Designing a minibinder against a TerB family protein

The target was a TerB family tellurite resistance protein from Bacteroides.

Target sequence: MATDYSRLMNIINSEKERSRRMMSSLRVEDKIAILQLVCQLRLSADGSMVEERDNCVVDYVLKELGYDTNSDSGAIAGNILWNQATEANPFKAFQIVSELNRDVKNEVRVILLQICKMGGNFMNRVNIAQQIFQRTNIEYYPL

Starting binder sequence: MEPSEEEKEEVLKRVARALSVLDEEIFMEIGERVAELAEEKGIDSDSEDVEELLKLLKKAMKDKIENEKLSPFDKMIMEYAIKKIDEFLSR

Co-folded model of the target and the binder:
Amino acid sequence: MATDYSRLMNIINSEKERSRRMMSSLRVEDKIAILQLVCQLRLSADGSMVEERDNCVVDYVLKELGYDTNSDSGAIAGNILWNQATEANPFKAFQIVSELNRDVKNEVRVILLQICKMGGNFMNRVNIAQQIFQRTNIEYYPL
Amino acid sequence: MEPSEEEKEEVLKRVARALSVLDEEIFMEIGERVAELAEEKGIDSDSEDVEELLKLLKKAMKDKIENEKLSPFDKMIMEYAIKKIDEFLSR
């Protein structure tokens, strides 16, 4: 813990906390737009791990948006937001996210790429994420 | 010309953000390798030299890519981080 590793971990944790504060402060309509992009991103092409991945994906993103899904009130608020996102217009979501500032867009990129990892067949999910990045003018890692 | 302390911190934060998408186990292994490399070079683990930390990080990631089978995603993330480190060090 008193090594270069400890310093790097402190930096990562500090950046994660800063990102959560930034994302938590977004307008509700911005959060709904981001969650709509998550709806578009499939967890698995074959659907074989749907229950585990769906729970992990929704919980992860809601926590990144500032909802304490471990509490009753946070879980209720988070579920309401998720339900609104499943009904939201995807083209409007592209427009809203494309207008977010660079730091927020960078965090959306991290969130969507992390979702791509949360199951098998990540190449298919990365391809879908790349289409989303194109539509929202989000930079992505070259493959 | 010397990068400002702000420029050094920005590169380190950008690399840290990229690595945050790695599996926790893989990230922990990279950190352990950095610590091993620091000990081998006799470098104080509390060093504030950002360039030295970035060099150790690069070496640790290269070692992992060369010596272990990684998912294409984890390899992609590490190669991106190495590229950003190289861009900074070659200034």

Every structure and binding outcome described here was predicted by computation, and none was measured.

Round 1 made the changes Phe27→Met/Gly31→Leu in the binder's second helix. Phe27 lay against target Tyr5, Leu8, Met9 and Ile12, while Gly31 only grazed target Tyr5. The predicted effect was stronger binding, and the variant became the parent sequence for further changes. Met27 kept only target Ile12, but Leu31 reached all four residues. Filling the space beside glycine probably covered this hydrophobic patch better, although neither change was tested alone.

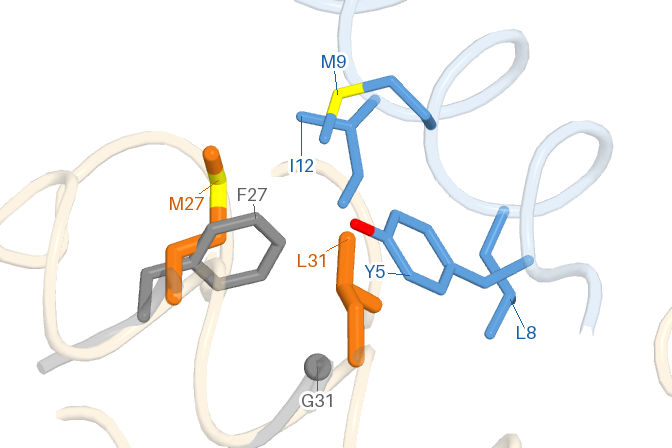
Phe27→Met/Gly31→Leu, with old side chains in gray, new ones in orange, and target Tyr5, Leu8, Met9 and Ile12 in blue. Each close-up shows one of several predicted models, with close polar atoms joined by dashes; only those that persist from model to model count as bonds in the text.

Round 2 examined Arg17→Tyr/Pro72→Glu/Ile77→Val. Arg17 formed a salt bridge with target Glu107 and a hydrogen bond to target Ser19, while Pro72 and Ile77 rested on target Phe122 and Tyr141, respectively. Predicted binding was diminished, and the parent sequence was retained. Tyr17 hydrogen-bonded to target Glu107, Glu72 touched target Phe122 and Met123, and Val77 had no lasting contact. Losing the salt bridge, along with another between binder Asp23 and target Lys117, may explain the decline.

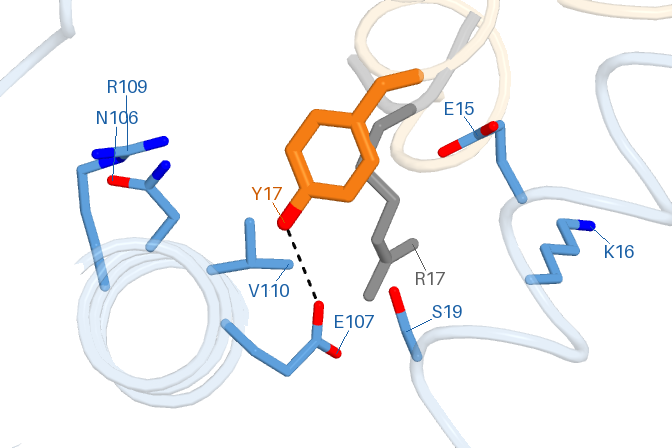
Arg17→Tyr near target Ser19, Glu107 and Val110.

Round 3 introduced Asp23→Asn/Met27→Leu. Asp23, in a loop, paired with target Lys117, and Met27 touched target Ile12. The variant was dropped, being predicted to bind worse. Leu27 still met target Ile12, but the neutral Asn23 scarcely reached the lysine, making the lost charge pair the likelier cause.

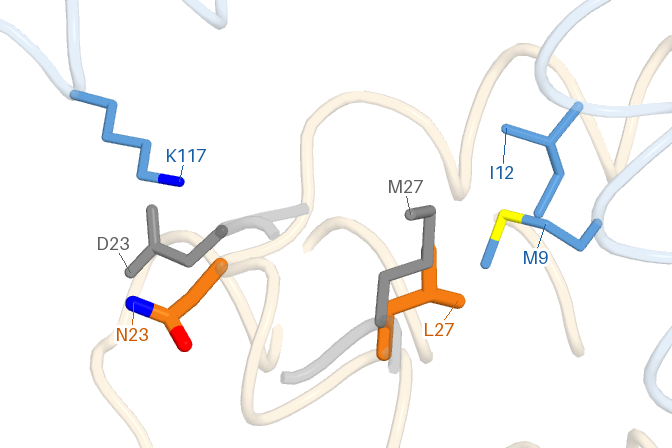
Asp23→Asn/Met27→Leu with target Met9, Ile12 and Lys117.

Round 4 tested Ser47→Trp/Phe73→Met. Loop residue Ser47 brushed target Arg7, whereas Phe73, in the fourth helix, nestled among target Leu113, Lys117 and Phe122. The computed effect was much weaker binding, and both changes were discarded. The variant could not be placed reliably on the target. The aromatic ring may have been needed at 73, or tryptophan may have crowded the loop.

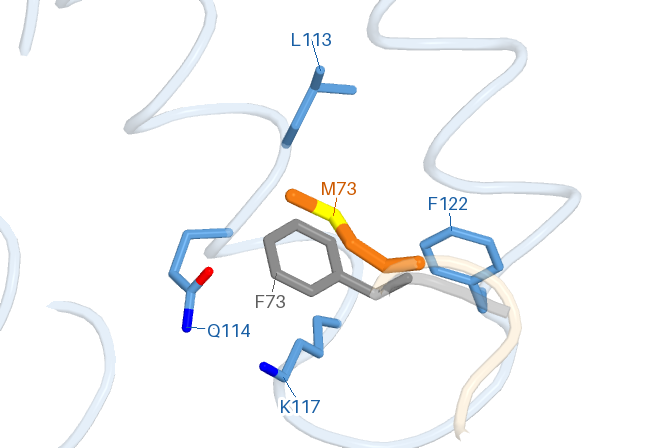
Phe73→Met with target Leu113, Gln114, Lys117 and Phe122.

Round 5 examined Arg17→Tyr/Tyr80→Phe. Arg17, in the first helix, engaged target Glu107 and Ser19, and Tyr80, in the fourth, leaned on target Tyr141. Modelled binding was reduced, so the parent sequence stood. Tyr17 again hydrogen-bonded to target Glu107, and both new rings reached target Leu143, but binder Met76 and Ile77 lost target Tyr141. As in round 2, a neutral hydroxyl seemed a poor substitute for arginine's charge.

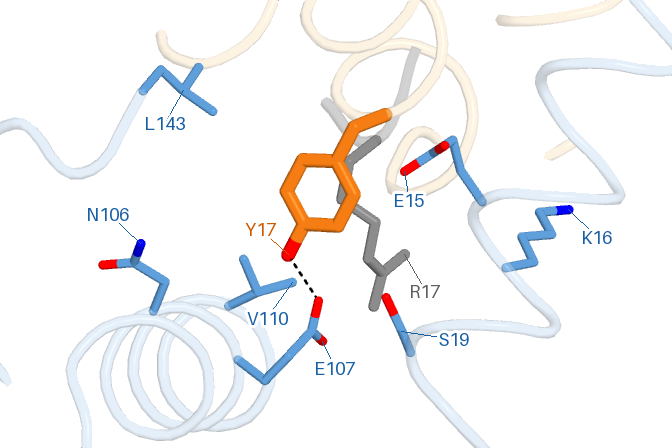
Arg17→Tyr near target Ser19, Glu107, Val110 and Leu143.

Round 6 combined Glu36→Pro/Lys83→Met. Glu36 had no consistent target partner, and Lys83 just reached target Pro142. The variant brought no clear gain or loss in predicted binding and was not kept. Met83 settled against target Pro142, while Pro36 stayed out of contact. Proline usually strains a helix, so a small cost may have offset a small benefit.

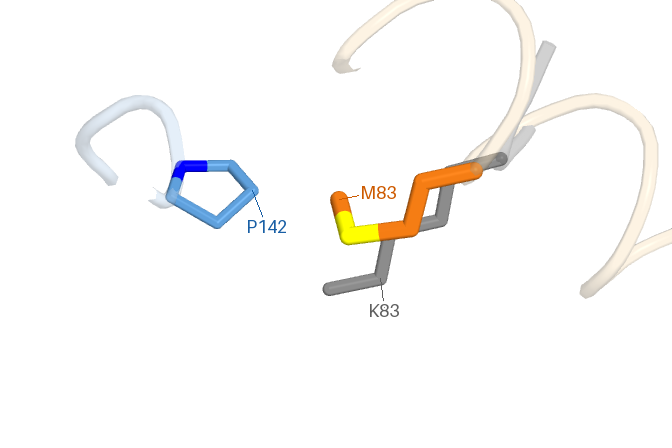
Lys83→Met beside target Pro142.

Round 7 introduced Ala16→Leu/Tyr80→Met. Ala16, in the first helix, touched target Ile11 and Ile12, and Tyr80 touched target Tyr141. Binding was expected to strengthen, and this variant became the parent sequence. Leu16 added target Leu8, Met80 shifted to target Pro142 and Leu143, and the backbone of binder Val21 gained a hydrogen bond to target Lys117. The larger leucine and flexible methionine plausibly fitted these nonpolar surfaces better, though their contributions could not be separated.

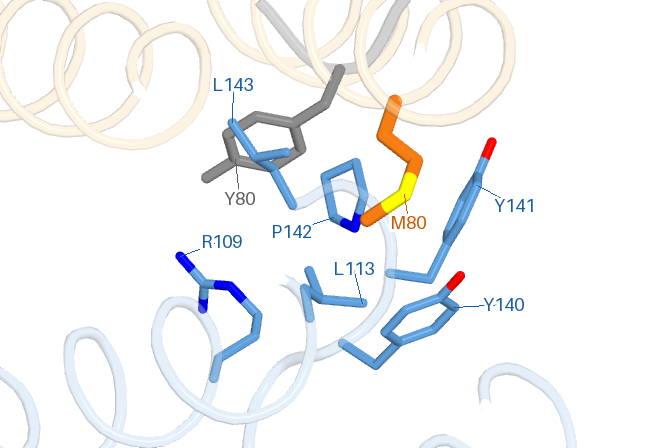
Tyr80→Met near target Leu113, Tyr141, Pro142 and Leu143.

Round 8 examined Leu16→Val/Glu32→Leu/Asp44→Glu. Leu16 spanned target Leu8, Ile11 and Ile12, Glu32 lay on target Tyr5, and Asp44 made no stable contact. Computed binding was diminished, and the changes were set aside. Leu32 kept the tyrosine contact and Glu44 remained unengaged, but Val16 fell short of target Leu8. Valine's shorter reach and lower helix propensity may both have counted against it.

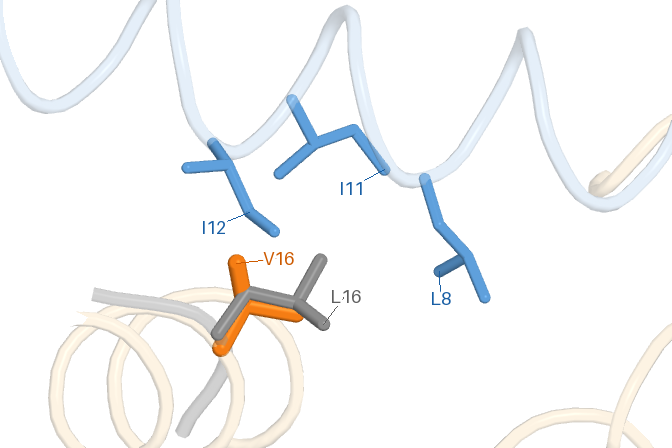
Leu16→Val with target Leu8, Ile11 and Ile12.

Round 9 tried Lys13→Met/Glu39→Met/Val50→Tyr. Lys13 lay along target Glu15, Glu39 touched target Met1, and Val50 skimmed target Arg7. The variant was rejected as a weaker predicted binder. Met13 added target Ile11, while Met39 and Tyr50 made only glancing contacts. Removing a positive charge beside target Glu15 may have hurt, but the contacts gave no clear explanation.

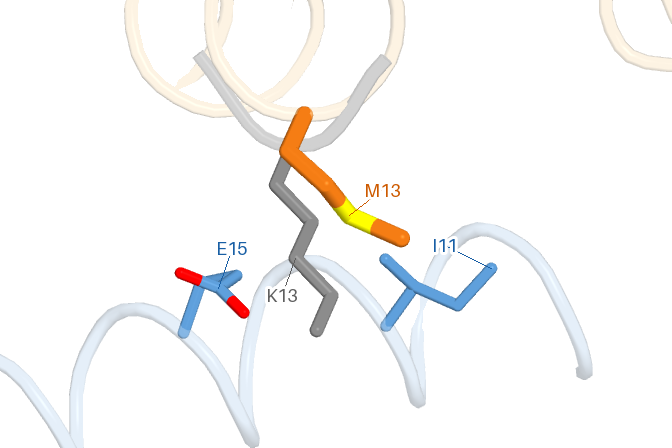
Lys13→Met with target Ile11 and Glu15.

Round 10 tested Leu53→Asn/Lys83→Glu/Glu87→Gly. Leu53, in the third helix, lightly touched target Arg7 and Leu8, while Lys83 and Glu87 rested on target Tyr141 and Pro142, respectively. The expected effect was far weaker binding, leaving the parent sequence unchanged. No dependable bound arrangement emerged. Asparagine at a nonpolar position and glycine in a helix could each have destabilized the binder.

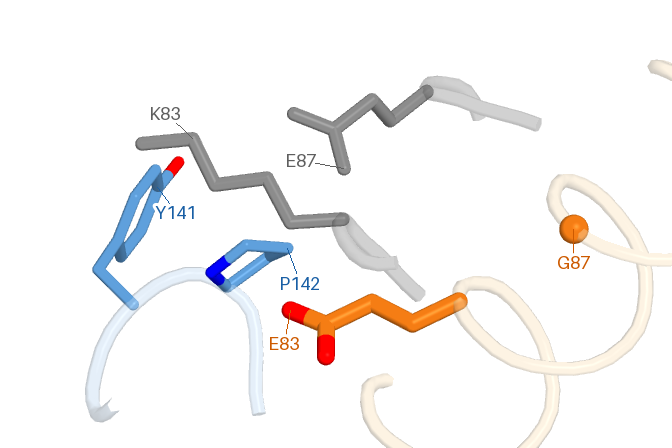
Lys83→Glu/Glu87→Gly, overlaid on the parent sequence's pose, with target Tyr141 and Pro142.

Round 11 examined Asp46→Gln/Leu53→Val. Loop residue Asp46 made marginal contact with target Asp4 and Arg7, as Leu53 did with target Arg7 and Leu8. Predicted binding was essentially unaffected, and the pair was not adopted. Gln46 lay against target Arg7 and Val53 against target Leu8, suggesting that position 53 tolerated a smaller side chain that remained hydrophobic.

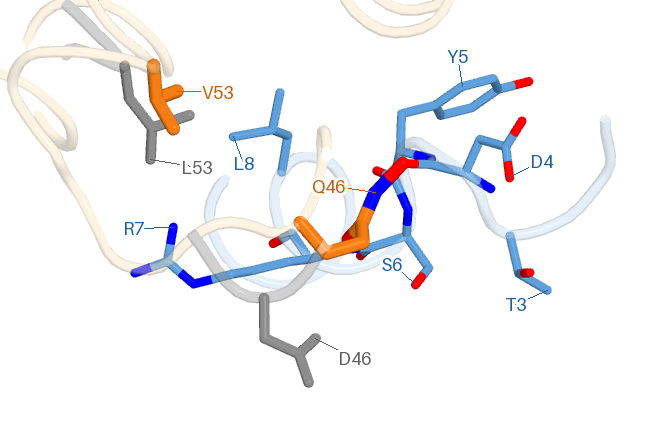
Asp46→Gln/Leu53→Val near target Asp4, Arg7 and Leu8.

Round 12 altered loop positions with Leu22→Ser/Ser45→Ile/Asp46→Gln. Their contacts had been faint: Leu22 with target Lys117, Ser45 with target Thr3 and Asp4, and Asp46 with target Asp4 and Arg7. The variant was dropped, with much worse binding predicted. Its position on the target was too uncertain to assign contacts. Since Gln46 had been tolerated in round 11, suspicion fell on Ser22 or Ile45.

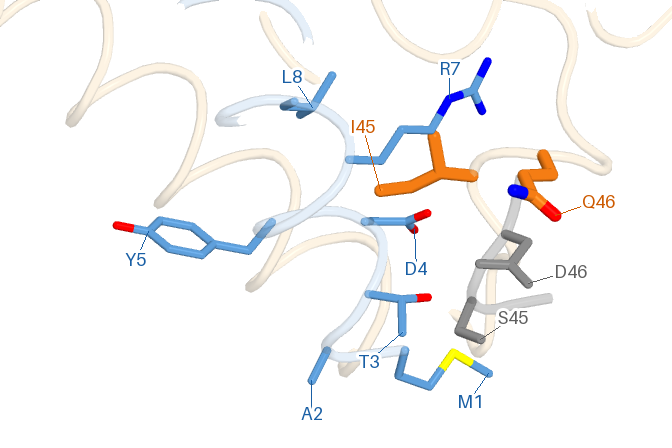
Ser45→Ile/Asp46→Gln, overlaid on the parent sequence's pose, near target Thr3, Asp4, Tyr5 and Arg7.

Round 13 tested Ser45→Ile/Asp46→Gln/Lys84→Met. Ser45 and Asp46 sat loosely by the target's N-terminal residues, and Lys84 lay near the like charge of target Arg102. The predicted effect was much stronger binding, and the variant became the parent sequence. Ile45 covered target Thr3, Tyr5 and Leu8, and its backbone hydrogen-bonded to target Arg7. Gln46 hydrogen-bonded to target Ser6 and to the target backbone at Ser6 and Arg7, while Met84 met target Tyr141. A better anchored loop and relief of charge repulsion could both have helped. In hindsight, Leu22→Ser was the probable liability in round 12, perhaps because leucine supported the binder's own fold.

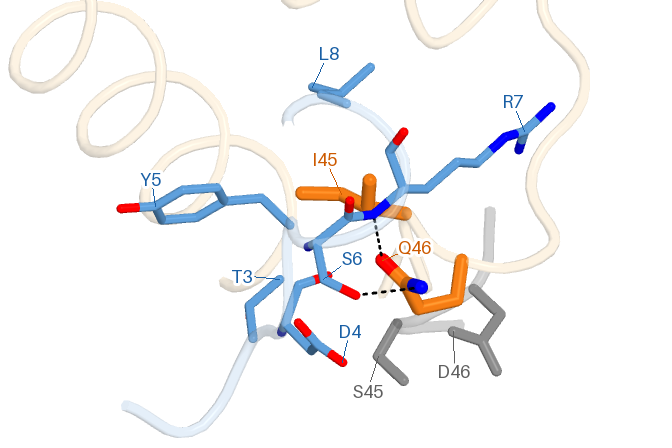
Ser45→Ile/Asp46→Gln, with the earlier binder overlaid on the new pose, beside target Thr3 through Leu8.

Round 14 examined Arg17→Lys/Pro72→Glu. Arg17 paired with target Glu107 and lay across target Val110, and Pro72 touched target Phe122. Modelled binding was diminished, so neither change was kept. Lys17 preserved both interactions and hydrogen-bonded to target Ser19, but Glu72 moved to target Met123, and other fourth-helix contacts were lost. Glutamate, also present in round 2, may have suited this nonpolar surface less well than proline.

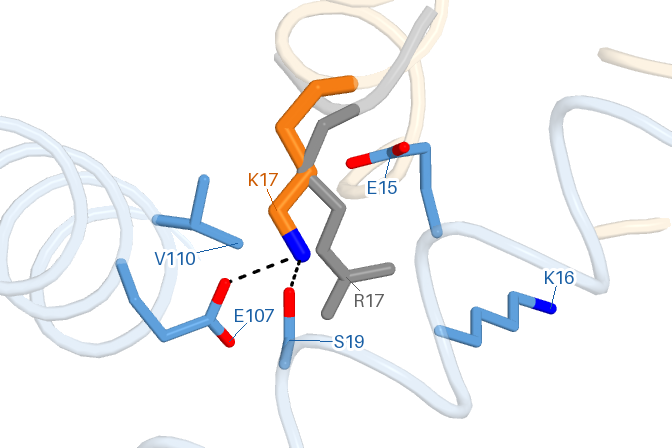
Arg17→Lys near target Ser19, Glu107 and Val110.

Round 15 introduced Arg17→Lys/Leu19→Ile. Arg17 contacted target Glu107 and Val110, whereas Leu19 had no regular target partner. The variant was discarded, as it was predicted to bind far worse. Lys17 kept the salt bridge but lost target Val110, binder Val21 lost target Leu113, and Ile19 remained out of contact. These differences hardly explained so large a decline. The β-branched isoleucine may have disturbed packing within the binder.

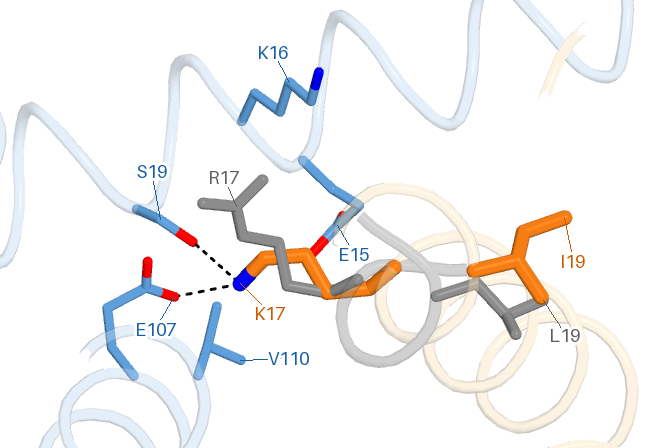
Arg17→Lys/Leu19→Ile near target Ser19, Glu107 and Val110.

Round 16 tested Arg14→Val/Met27→Phe. Arg14 lay against target Arg102 despite their like charges, and Met27 touched target Ile12. The modelled effect was weaker binding, and the parent sequence was retained. Val14 only grazed target Asn106 and Arg109, while Phe27 touched just target Ile12. Lost arginine packing may have outweighed any relief of repulsion, or the ring may have fitted poorly beside binder Leu31.

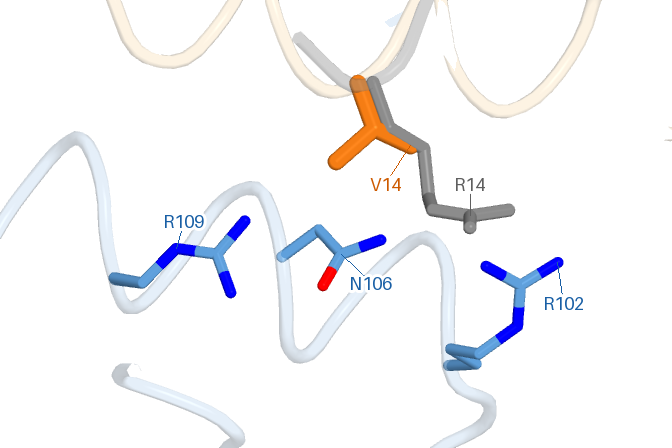
Arg14→Val with target Arg102, Asn106 and Arg109.

The best design came from round 13 and carried Ala16→Leu/Phe27→Met/Gly31→Leu/Ser45→Ile/Asp46→Gln/Tyr80→Met/Lys84→Met. Its interface was modelled with confidence, and its predicted binding was far better than that of the starting design.

Final binder sequence: MEPSEEEKEEVLKRVLRALSVLDEEIMMEILERVAELAEEKGIDIQSEDVEELLKLLKKAMKDKIENEKLSPFDKMIMEMAIKMIDEFLSR

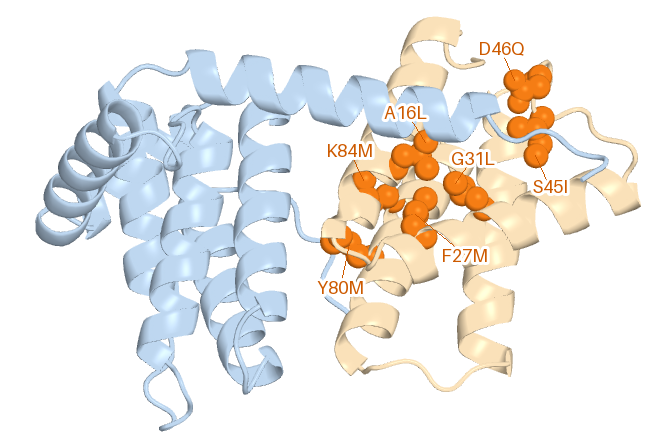
The final complex, with the target in pale blue, the binder in pale orange and side chains that differ from the start as orange spheres.

Overall, the predictions favored hydrophobic coverage of two target surfaces. Binder Leu16, Met27, Met28, Leu31 and Ile45 supplied aliphatic or flexible side chains to the patch formed by target Tyr5, Leu8, Met9, Ile11 and Ile12. Binder Pro72, the aromatic Phe73 and methionines at 76, 80 and 84 covered target Leu113, Phe122, Val126, Tyr141 and Leu143. The preferred polar anchors were arginine at binder position 17 for target Glu107, aspartate at 23 for target Lys117, and glutamine at 46, alongside Ile45, for target Ser6 and Arg7.

The predictions disfavored variants that removed either salt bridge, shortened binder Leu16, put glutamate at 72 or replaced Phe73, as well as those altering binder Leu19 or Leu22, which had little contact with the target. Because every change was made in combination, these preferences were better supported for groups of residues than for any single position.